Reading a nanobody interface, one mutation at a time

The target is a type II toxin-antitoxin system RelE/ParE family toxin from the Chryseobacterium group, shown here as a sequence that may be one domain of it.

Target: MFQIEWSVTASKQRAIALEFWIEHNKSQTYSKKIFKESLRFEKLLVKNPFLGQITDFYEVRRVLILKNFSMYYKILNNLILIVAFRDNRRNPNNLEIDK

Starting nanobody, numbered sequentially along the chain: DVQLQASGGGSVQAGGSLRLSCVASQNISLRYFSGWYRQVPGSQRERVALIVLTLTSYAGSVEGRFTISRDNAKNSIYLQMNNLKPEDSAVYYCRAADNGDYWGQGTQVTVSS

Co-folded model of the target and the binder:
């Protein structure tokens, strides 16, 4: 059975996105949806690790969260490691992935 | 040296309550990712509760019974565990994964019938 882990980089990237939308909207509602969907995709990836699209990064796959966010991951033995989390509307070209 | 100090475990009867505490060294941030995990010998460690900024999430088996909270002034997180069941017996570990990946030493919770 696969385990899910988040790199420090990916966790921080998600938190920064959540913080931005809370401040922008003056409400937790949208950020709560983003957060819940990221956790729902953890469960989906455990059931189907190859669900995500292959990317140009070596052994990195990607899934879309609420159409506007990307969750990047690697499959390492029985571990699914979330390596990046991106708000596609705010910074579509500069992706930082934790090694 | 232990950078996350977990405490508050113990033995209780089913239906009882316990409050776990985890005090982090001042150089460790709890803001963007911190939580509680548990492990029974022979099993994989499972995430029990997570707090990210002001948002929380719980494992389905503990939702409604456990509450995670953070006190920024004390640089601490807590897990209030109510209506405890024997299947909640485990070693509980706190984790902070914001400006580094840190784990507490664990605190044993034992719930008897």

The structures and binding effects described here are computed by models, not measured, so experiments could turn out differently.

Problem: Step 1 takes the starting nanobody as the template and tests T56→L in CDR2, the second of its three binding loops. A small polar side chain becomes a larger, greasy one. What happens to predicted affinity?

Solution: Predicted affinity falls sharply, and the template stays as it was. In the template, the binder's T56 only grazes the target's F35, and L56 does much the same. The listed contacts therefore don't explain the size of the drop. A residue at the rim of an interface can matter in ways that a contact list misses.

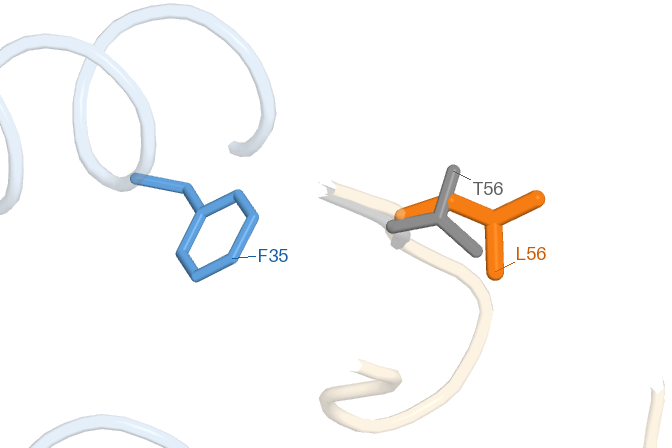
The binder mutation T56→L beside target residue F35, with the old side chain in gray, the new one in orange and the target in blue. The close-ups each come from a single predicted structure, whose polar contacts are dashed; the discussion ignores those that don't recur across predictions.

Problem: Step 2 returns to the same CDR2 position and the same template, this time with T56→P. Proline's side chain closes back onto the backbone. Does the loop accept it?

Solution: T56→P is predicted to weaken binding by a large margin, so the starting nanobody remains the template. T56 made only slight contact with the target's F35, and the model gives no trustworthy placement for P56, so its contacts can't be compared. One likely reason is proline's rigidity, which may disturb the loop's shape.

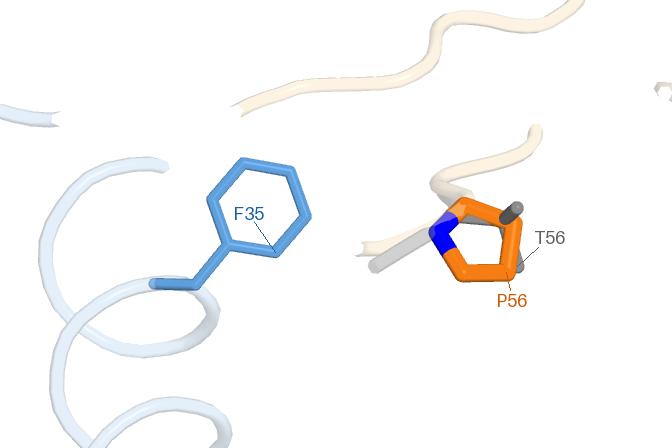
The binder mutation T56→P near target residue F35, with the variant laid onto the earlier design's pose.

Problem: Step 3 moves along CDR2 to V52→F. Both side chains are nonpolar, but phenylalanine is much larger and aromatic. Is more greasy surface an advantage here?

Solution: Predicted affinity drops steeply, and the mutation is not kept. V52 sits against the target's A15 and F35 in the template. With F52, the model can't settle on a reliable arrangement, so there are no new contacts to read. The extra bulk may simply not fit in this spot, although that is an inference.

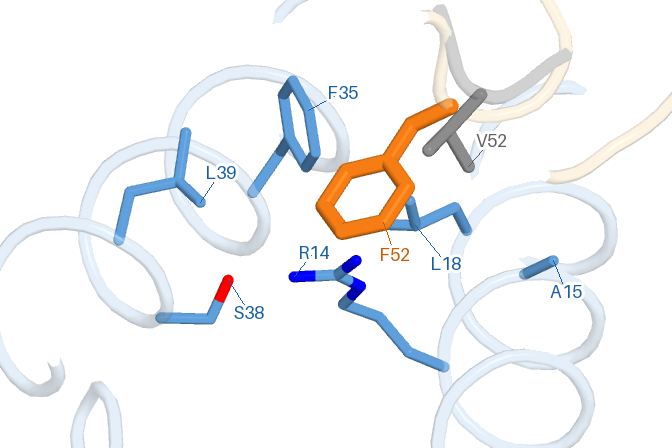
The binder mutation V52→F among target residues R14, A15, L18, F35, S38 and L39, with the variant laid onto the earlier design's pose.

Problem: Step 4 turns to CDR1, the first binding loop, and tests Y32→M. An aromatic side chain with a hydroxyl group gives way to a flexible, nonpolar one. How does the design respond?

Solution: It responds badly: the mutation is predicted to weaken binding greatly, and the template is unchanged. The binder's Y32 rests against the target's K12, A15 and I16 and hydrogen-bonds to E19. M32 yields no dependable pose, so it isn't possible to say which of these contacts survive. The cause of the loss stays open.

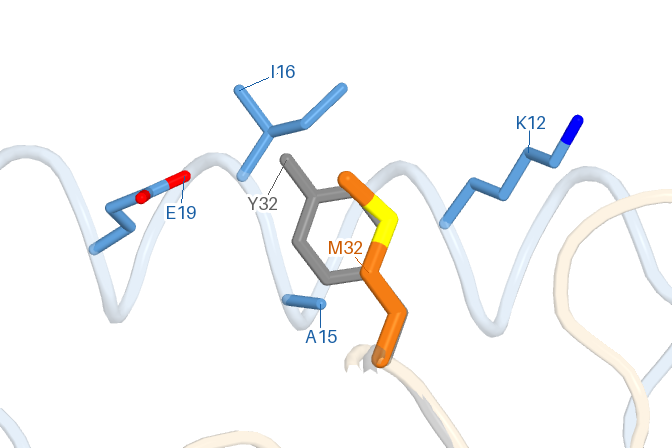
The binder mutation Y32→M with target residues K12, A15, I16 and E19.

Problem: Step 5 looks at the next CDR1 residue, with F33→Y. The aromatic ring stays and a hydroxyl group is added. Does that small change register?

Solution: Yes, predicted affinity rises, and the nanobody carrying Y33 becomes the new template. F33 had only marginal contact with the target's S11 and R14, whereas Y33 packs against S11. A plausible reason is that tyrosine, slightly larger and more polar than phenylalanine, is better suited to a polar neighbor such as serine.

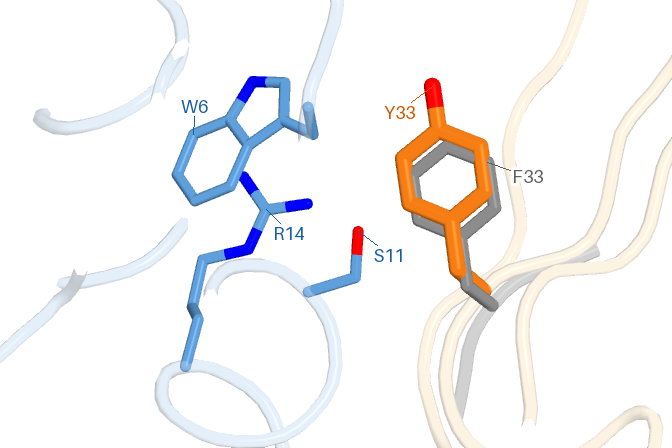
The binder mutation F33→Y beside target residues W6, S11 and R14.

Problem: Step 6 tests R31→H, also in CDR1, on the template with Y33. Arginine carries a full positive charge, while histidine is smaller and often neutral. What does the exchange do?

Solution: The mutation is predicted to weaken binding, and R31 is retained. In the template, this arginine forms a salt bridge with the target's E19, and H31 replaces it with a hydrogen bond to the same residue. Losing the charge pairing could contribute, but this step alone can't show that the salt bridge is what matters.

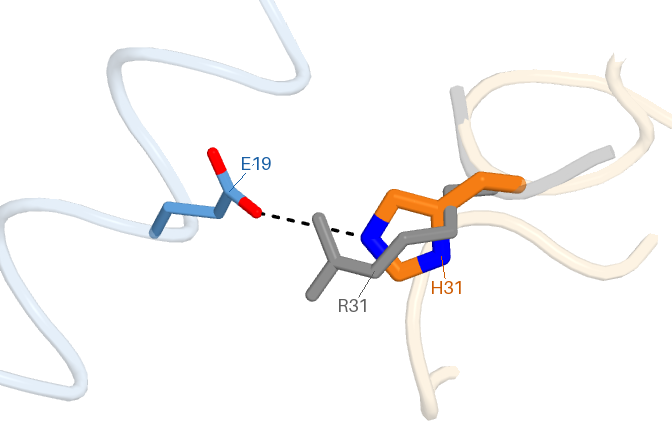
The binder mutation R31→H facing target residue E19.

Problem: Step 7 revisits CDR1 position 33 with Y33→V, swapping the aromatic ring for a compact, nonpolar side chain. Is the ring needed?

Solution: Predicted affinity falls, so Y33 stays in the template. V33 still packs on the target's S11, and elsewhere Y32 gains a hydrogen bond to E19 and V52 gains contact with L18. Against that, the binder's N99 loses a hydrogen bond to K12. The contacts point both ways; the loss of tyrosine's size and aromatic surface is one possible reason for the decline.

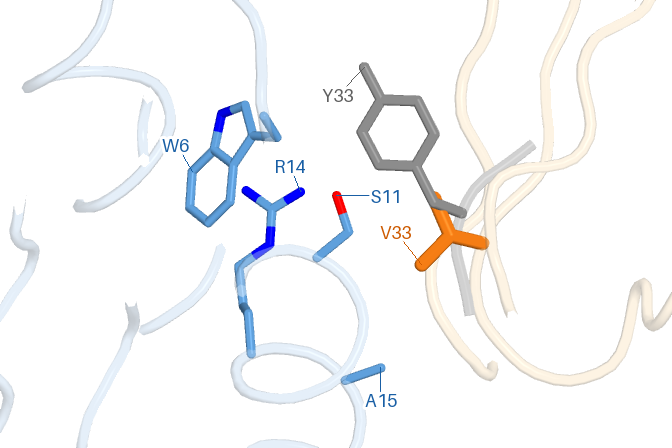
The binder mutation Y33→V with target residues W6, S11, R14 and A15.

Problem: Step 8 shifts to CDR3, the third binding loop, with A97→I. A very small side chain is exchanged for a bulky, branched, nonpolar one. Is there a use for the added size?

Solution: A97→I is predicted to strengthen binding, and it joins Y33 in the new template. A97 scarcely met the target's V8, while I97 packs on both V8 and S11. The binder's L55 also picks up contact with Q28. The simplest inference is that the larger greasy side chain covers nonpolar surface at V8 that alanine left largely unused.

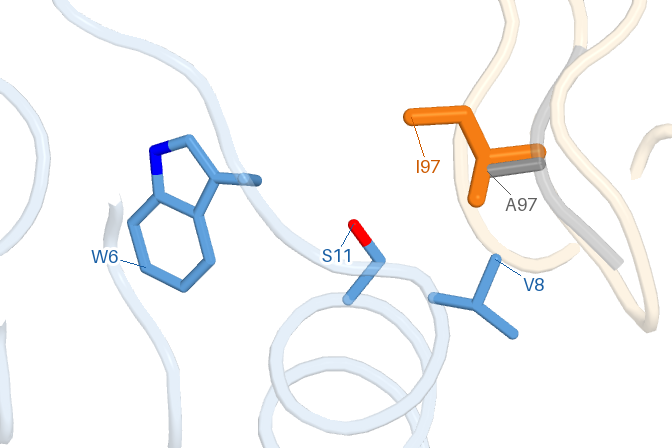
The binder mutation A97→I against target residues W6, V8 and S11.

Problem: Step 9 goes back to CDR1 position 32, now with Y32→N on the template holding Y33 and I97. The new side chain is small and polar. What is the effect?

Solution: Predicted affinity holds about level, and the template does not change. Y32 packs on the target's K12 and A15; N32 keeps A15 but lets K12 go, and the binder's V52 loses its own contact with A15. Fewer contacts bring no clear penalty here, a reminder that counting them is not the same as predicting affinity.

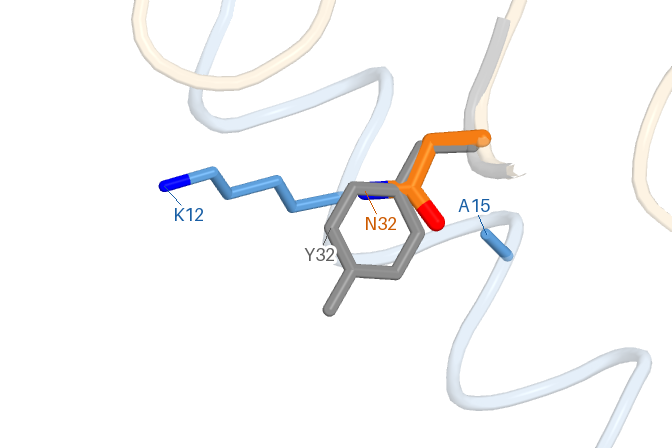
The binder mutation Y32→N near target residues K12 and A15.

Problem: Step 10 tries L55→F in CDR2, replacing one nonpolar side chain with a larger aromatic one. Does the interface reward it?

Solution: There is no real shift in predicted affinity, and L55 is kept. L55 lies against the target's Q28, S31, K32 and F35, and F55 retains all four while adding L18 and I22. The binder's Y33 also gains W6. In exchange, V52 loses A15 and I97 loses S11, so the gains and losses may roughly cancel.

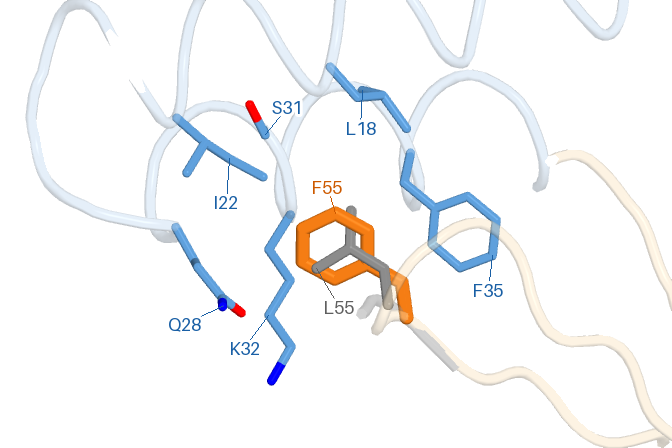
The binder mutation L55→F among target residues L18, I22, Q28, S31, K32 and F35.

Problem: Step 11 comes back to CDR2 position 56 with T56→I. Isoleucine is branched like threonine, but wholly nonpolar. How does this one fare?

Solution: The prediction is roughly neutral, and the template keeps T56. Both side chains only brush the target's F35, while the binder's I97 loses its contact with S11. Leucine, similar in size and greasiness, did far worse in step 1, so those properties alone can't account for that result. The two were also tested on different templates, which limits the comparison.

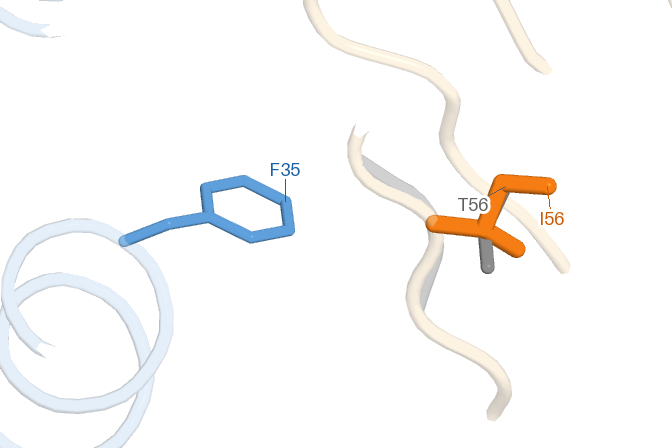
The binder mutation T56→I beside target residue F35.

Problem: Step 12 strips CDR1 position 31 bare with R31→G, leaving no side chain at all. What becomes of predicted affinity?

Solution: It barely moves, and R31 remains in the template. The arginine's salt bridge with the target's E19 disappears, and G31 has no lasting contact with the target. This suggests that the salt bridge adds little net affinity in the prediction, perhaps because its benefit is offset by other costs. It also means that the decline with histidine in step 6 can't be put down simply to the missing charge.

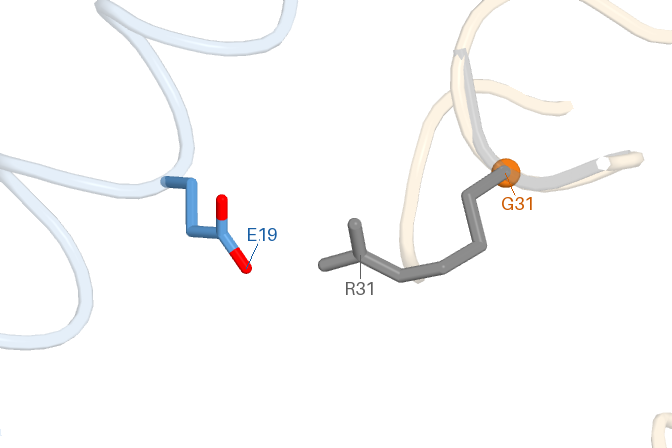
The binder mutation R31→G opposite target residue E19.

Problem: Step 13 tests L50→Y in CDR2, trading a nonpolar side chain for a larger aromatic one with a hydroxyl group. Is this a good exchange?

Solution: The mutation is predicted to weaken binding, so L50 stays. Y50 keeps the template's packing on the target's F35 and even adds a hydrogen bond to R14, but the binder's L55 loses contact with Q28. A new hydrogen bond is evidently no guarantee of a gain. Tyrosine's extra size and polarity may suit this greasy spot less well than leucine does.

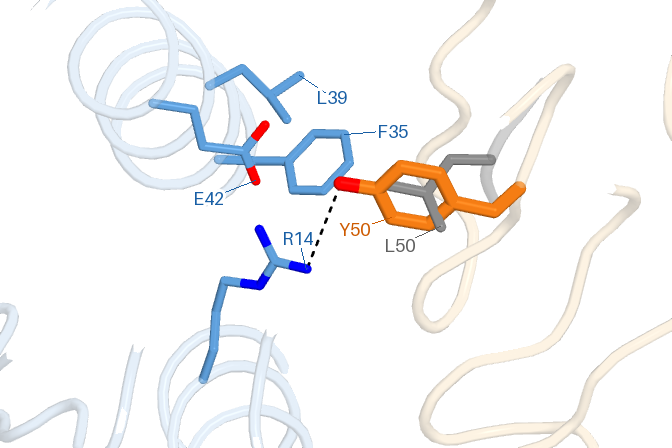
The binder mutation L50→Y with target residues R14, F35, L39 and E42.

Problem: Step 14 makes a minimal change in CDR1, Y32→F, which removes only the hydroxyl group. Does the hydroxyl earn its place?

Solution: Predicted affinity is essentially unchanged, and Y32 is carried on. F32 packs on the target's K12 and A15 just as the tyrosine does, although the binder's I97 loses S11. In this template Y32 makes no listed hydrogen bond, so it is reasonable that losing the hydroxyl costs little.

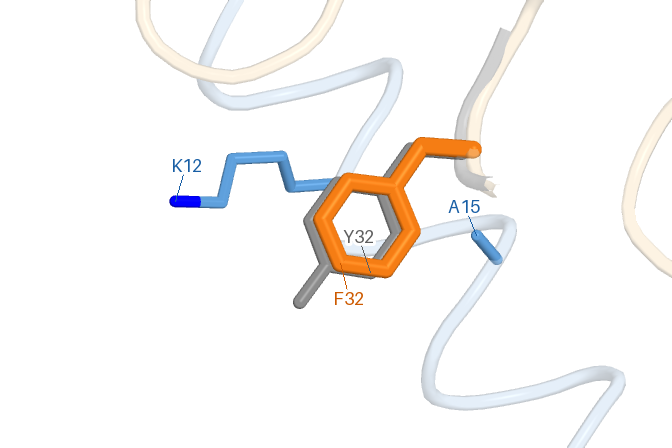
The binder mutation Y32→F against target residues K12 and A15.

Problem: Step 15 tests S57→L, near the end of CDR2. A small polar side chain becomes a bulky greasy one. What follows?

Solution: A large fall in predicted affinity follows, and the template is untouched. L57 keeps the serine's contact with the target's F35 and adds K36. Around it, though, the binder's Y32 loses K12, V52 loses A15 and L55 loses F35. The added bulk probably crowds the site, costing more at its neighbors than it earns itself.

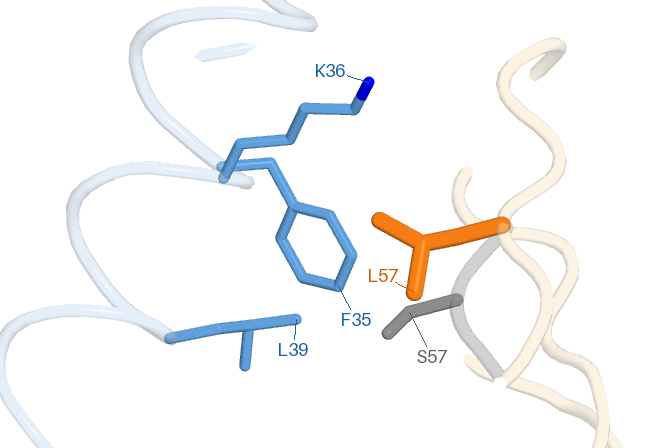
The binder mutation S57→L near target residues F35, K36 and L39.

Problem: Step 16 returns to CDR3 with D101→V, replacing a negatively charged side chain with a nonpolar one. How does the design respond?

Solution: Predicted affinity rises, and V101 joins Y33 and I97 in the new template. The residue itself does little: D101 grazed the target's V8, and V101 grazes W6. The gains are elsewhere, as the binder's Y33 packs on W6, L50 on L39 and L55 on L18, while N99 loses its hydrogen bond to K12. Removing a charge beside nonpolar target residues may be what helps.

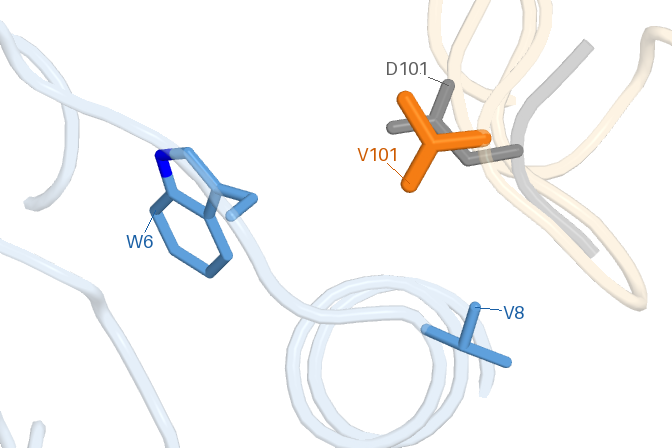
The binder mutation D101→V beside target residues W6 and V8.

Problem: Step 17 examines N99→K, also in CDR3, which adds a positive charge. Does it matter?

Solution: Hardly at all: predicted affinity stays where it was, and N99 is kept. Both side chains make only light contact with the target's V8 and K12. Two lysines near each other might be expected to repel, but no clear cost appears, perhaps because the contact is so slight.

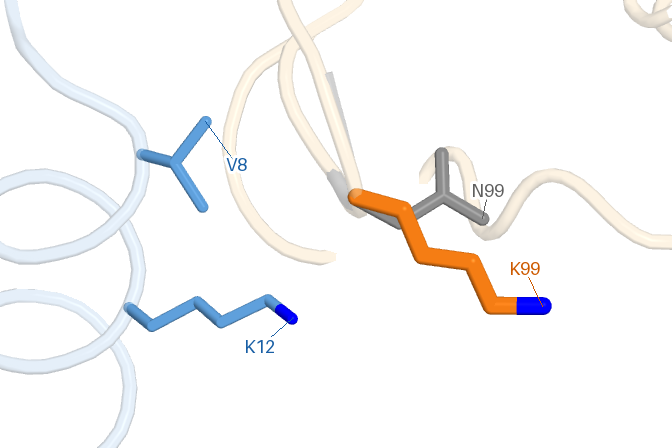
The binder mutation N99→K with target residues V8 and K12.

Problem: Step 18 trims a CDR2 side chain with L53→V. Both residues are nonpolar, and valine is a little smaller. Is the lost size missed?

Solution: Not noticeably; the prediction comes out about even, and the template keeps L53. V53 still packs on the target's A15 and E19 but no longer reaches L18, and the binder's L50 loses L39. Valine seems to preserve enough of the nonpolar packing to hold predicted affinity level.

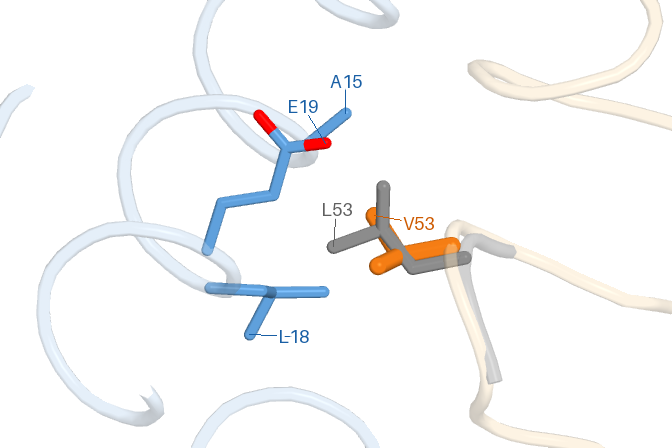
The binder mutation L53→V against target residues A15, L18 and E19.

The best design is therefore the starting nanobody with F33→Y, A97→I and D101→V, and its predicted affinity is far above that of the start.

Final nanobody: DVQLQASGGGSVQAGGSLRLSCVASQNISLRYYSGWYRQVPGSQRERVALIVLTLTSYAGSVEGRFTISRDNAKNSIYLQMNNLKPEDSAVYYCRAIDNGVYWGQGTQVTVSS

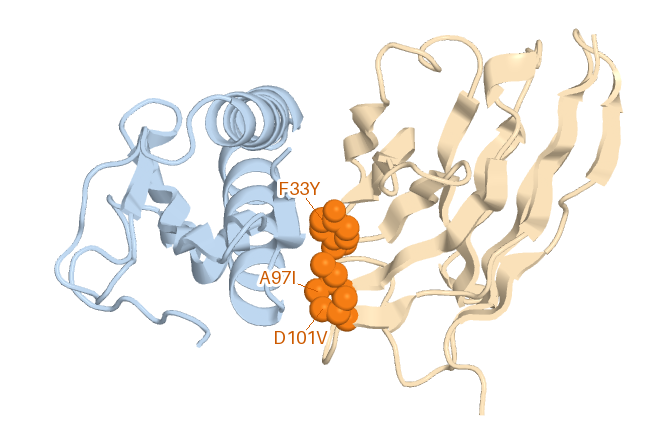
The whole final complex, with the target in pale blue, the binder in pale orange and the side chains that differ from the start as orange spheres.

What does this target want from a binder? The predictions favor a greasy CDR2 surface against the target's A15, L18, F35 and L39, supplied by the binder's L50, V52, L53 and L55. Size has to be matched to position. Valine is tolerated at 53 and phenylalanine at 55, but phenylalanine at 52 and leucine at 57 are predicted to be very costly, and tyrosine at 50 is unfavorable. Position 57 is best left small. At 56, proline and leucine did badly on the starting template, while isoleucine was neutral on a later one, so caution is wiser than a firm rule.

Around the target's W6, V8 and S11, the predictions favor tyrosine at binder position 33, over both phenylalanine and valine, with isoleucine at 97 and an uncharged, nonpolar valine at 101 in place of aspartate. Position 99 accepts asparagine or lysine.

Polar contacts call for more care. The final model pairs the binder's R47 with E42, R95 with E5 and D98 with K12, and adds hydrogen bonds from Q44 to Q3 and T54 to Q28. None of these five binder residues was mutated, so their value is untested. R31 shows why that matters: its salt bridge with E19 could be removed with glycine at no clear predicted cost, though histidine there was worse. At position 32, phenylalanine and asparagine were neutral, whereas methionine, tested on the starting template, is best avoided.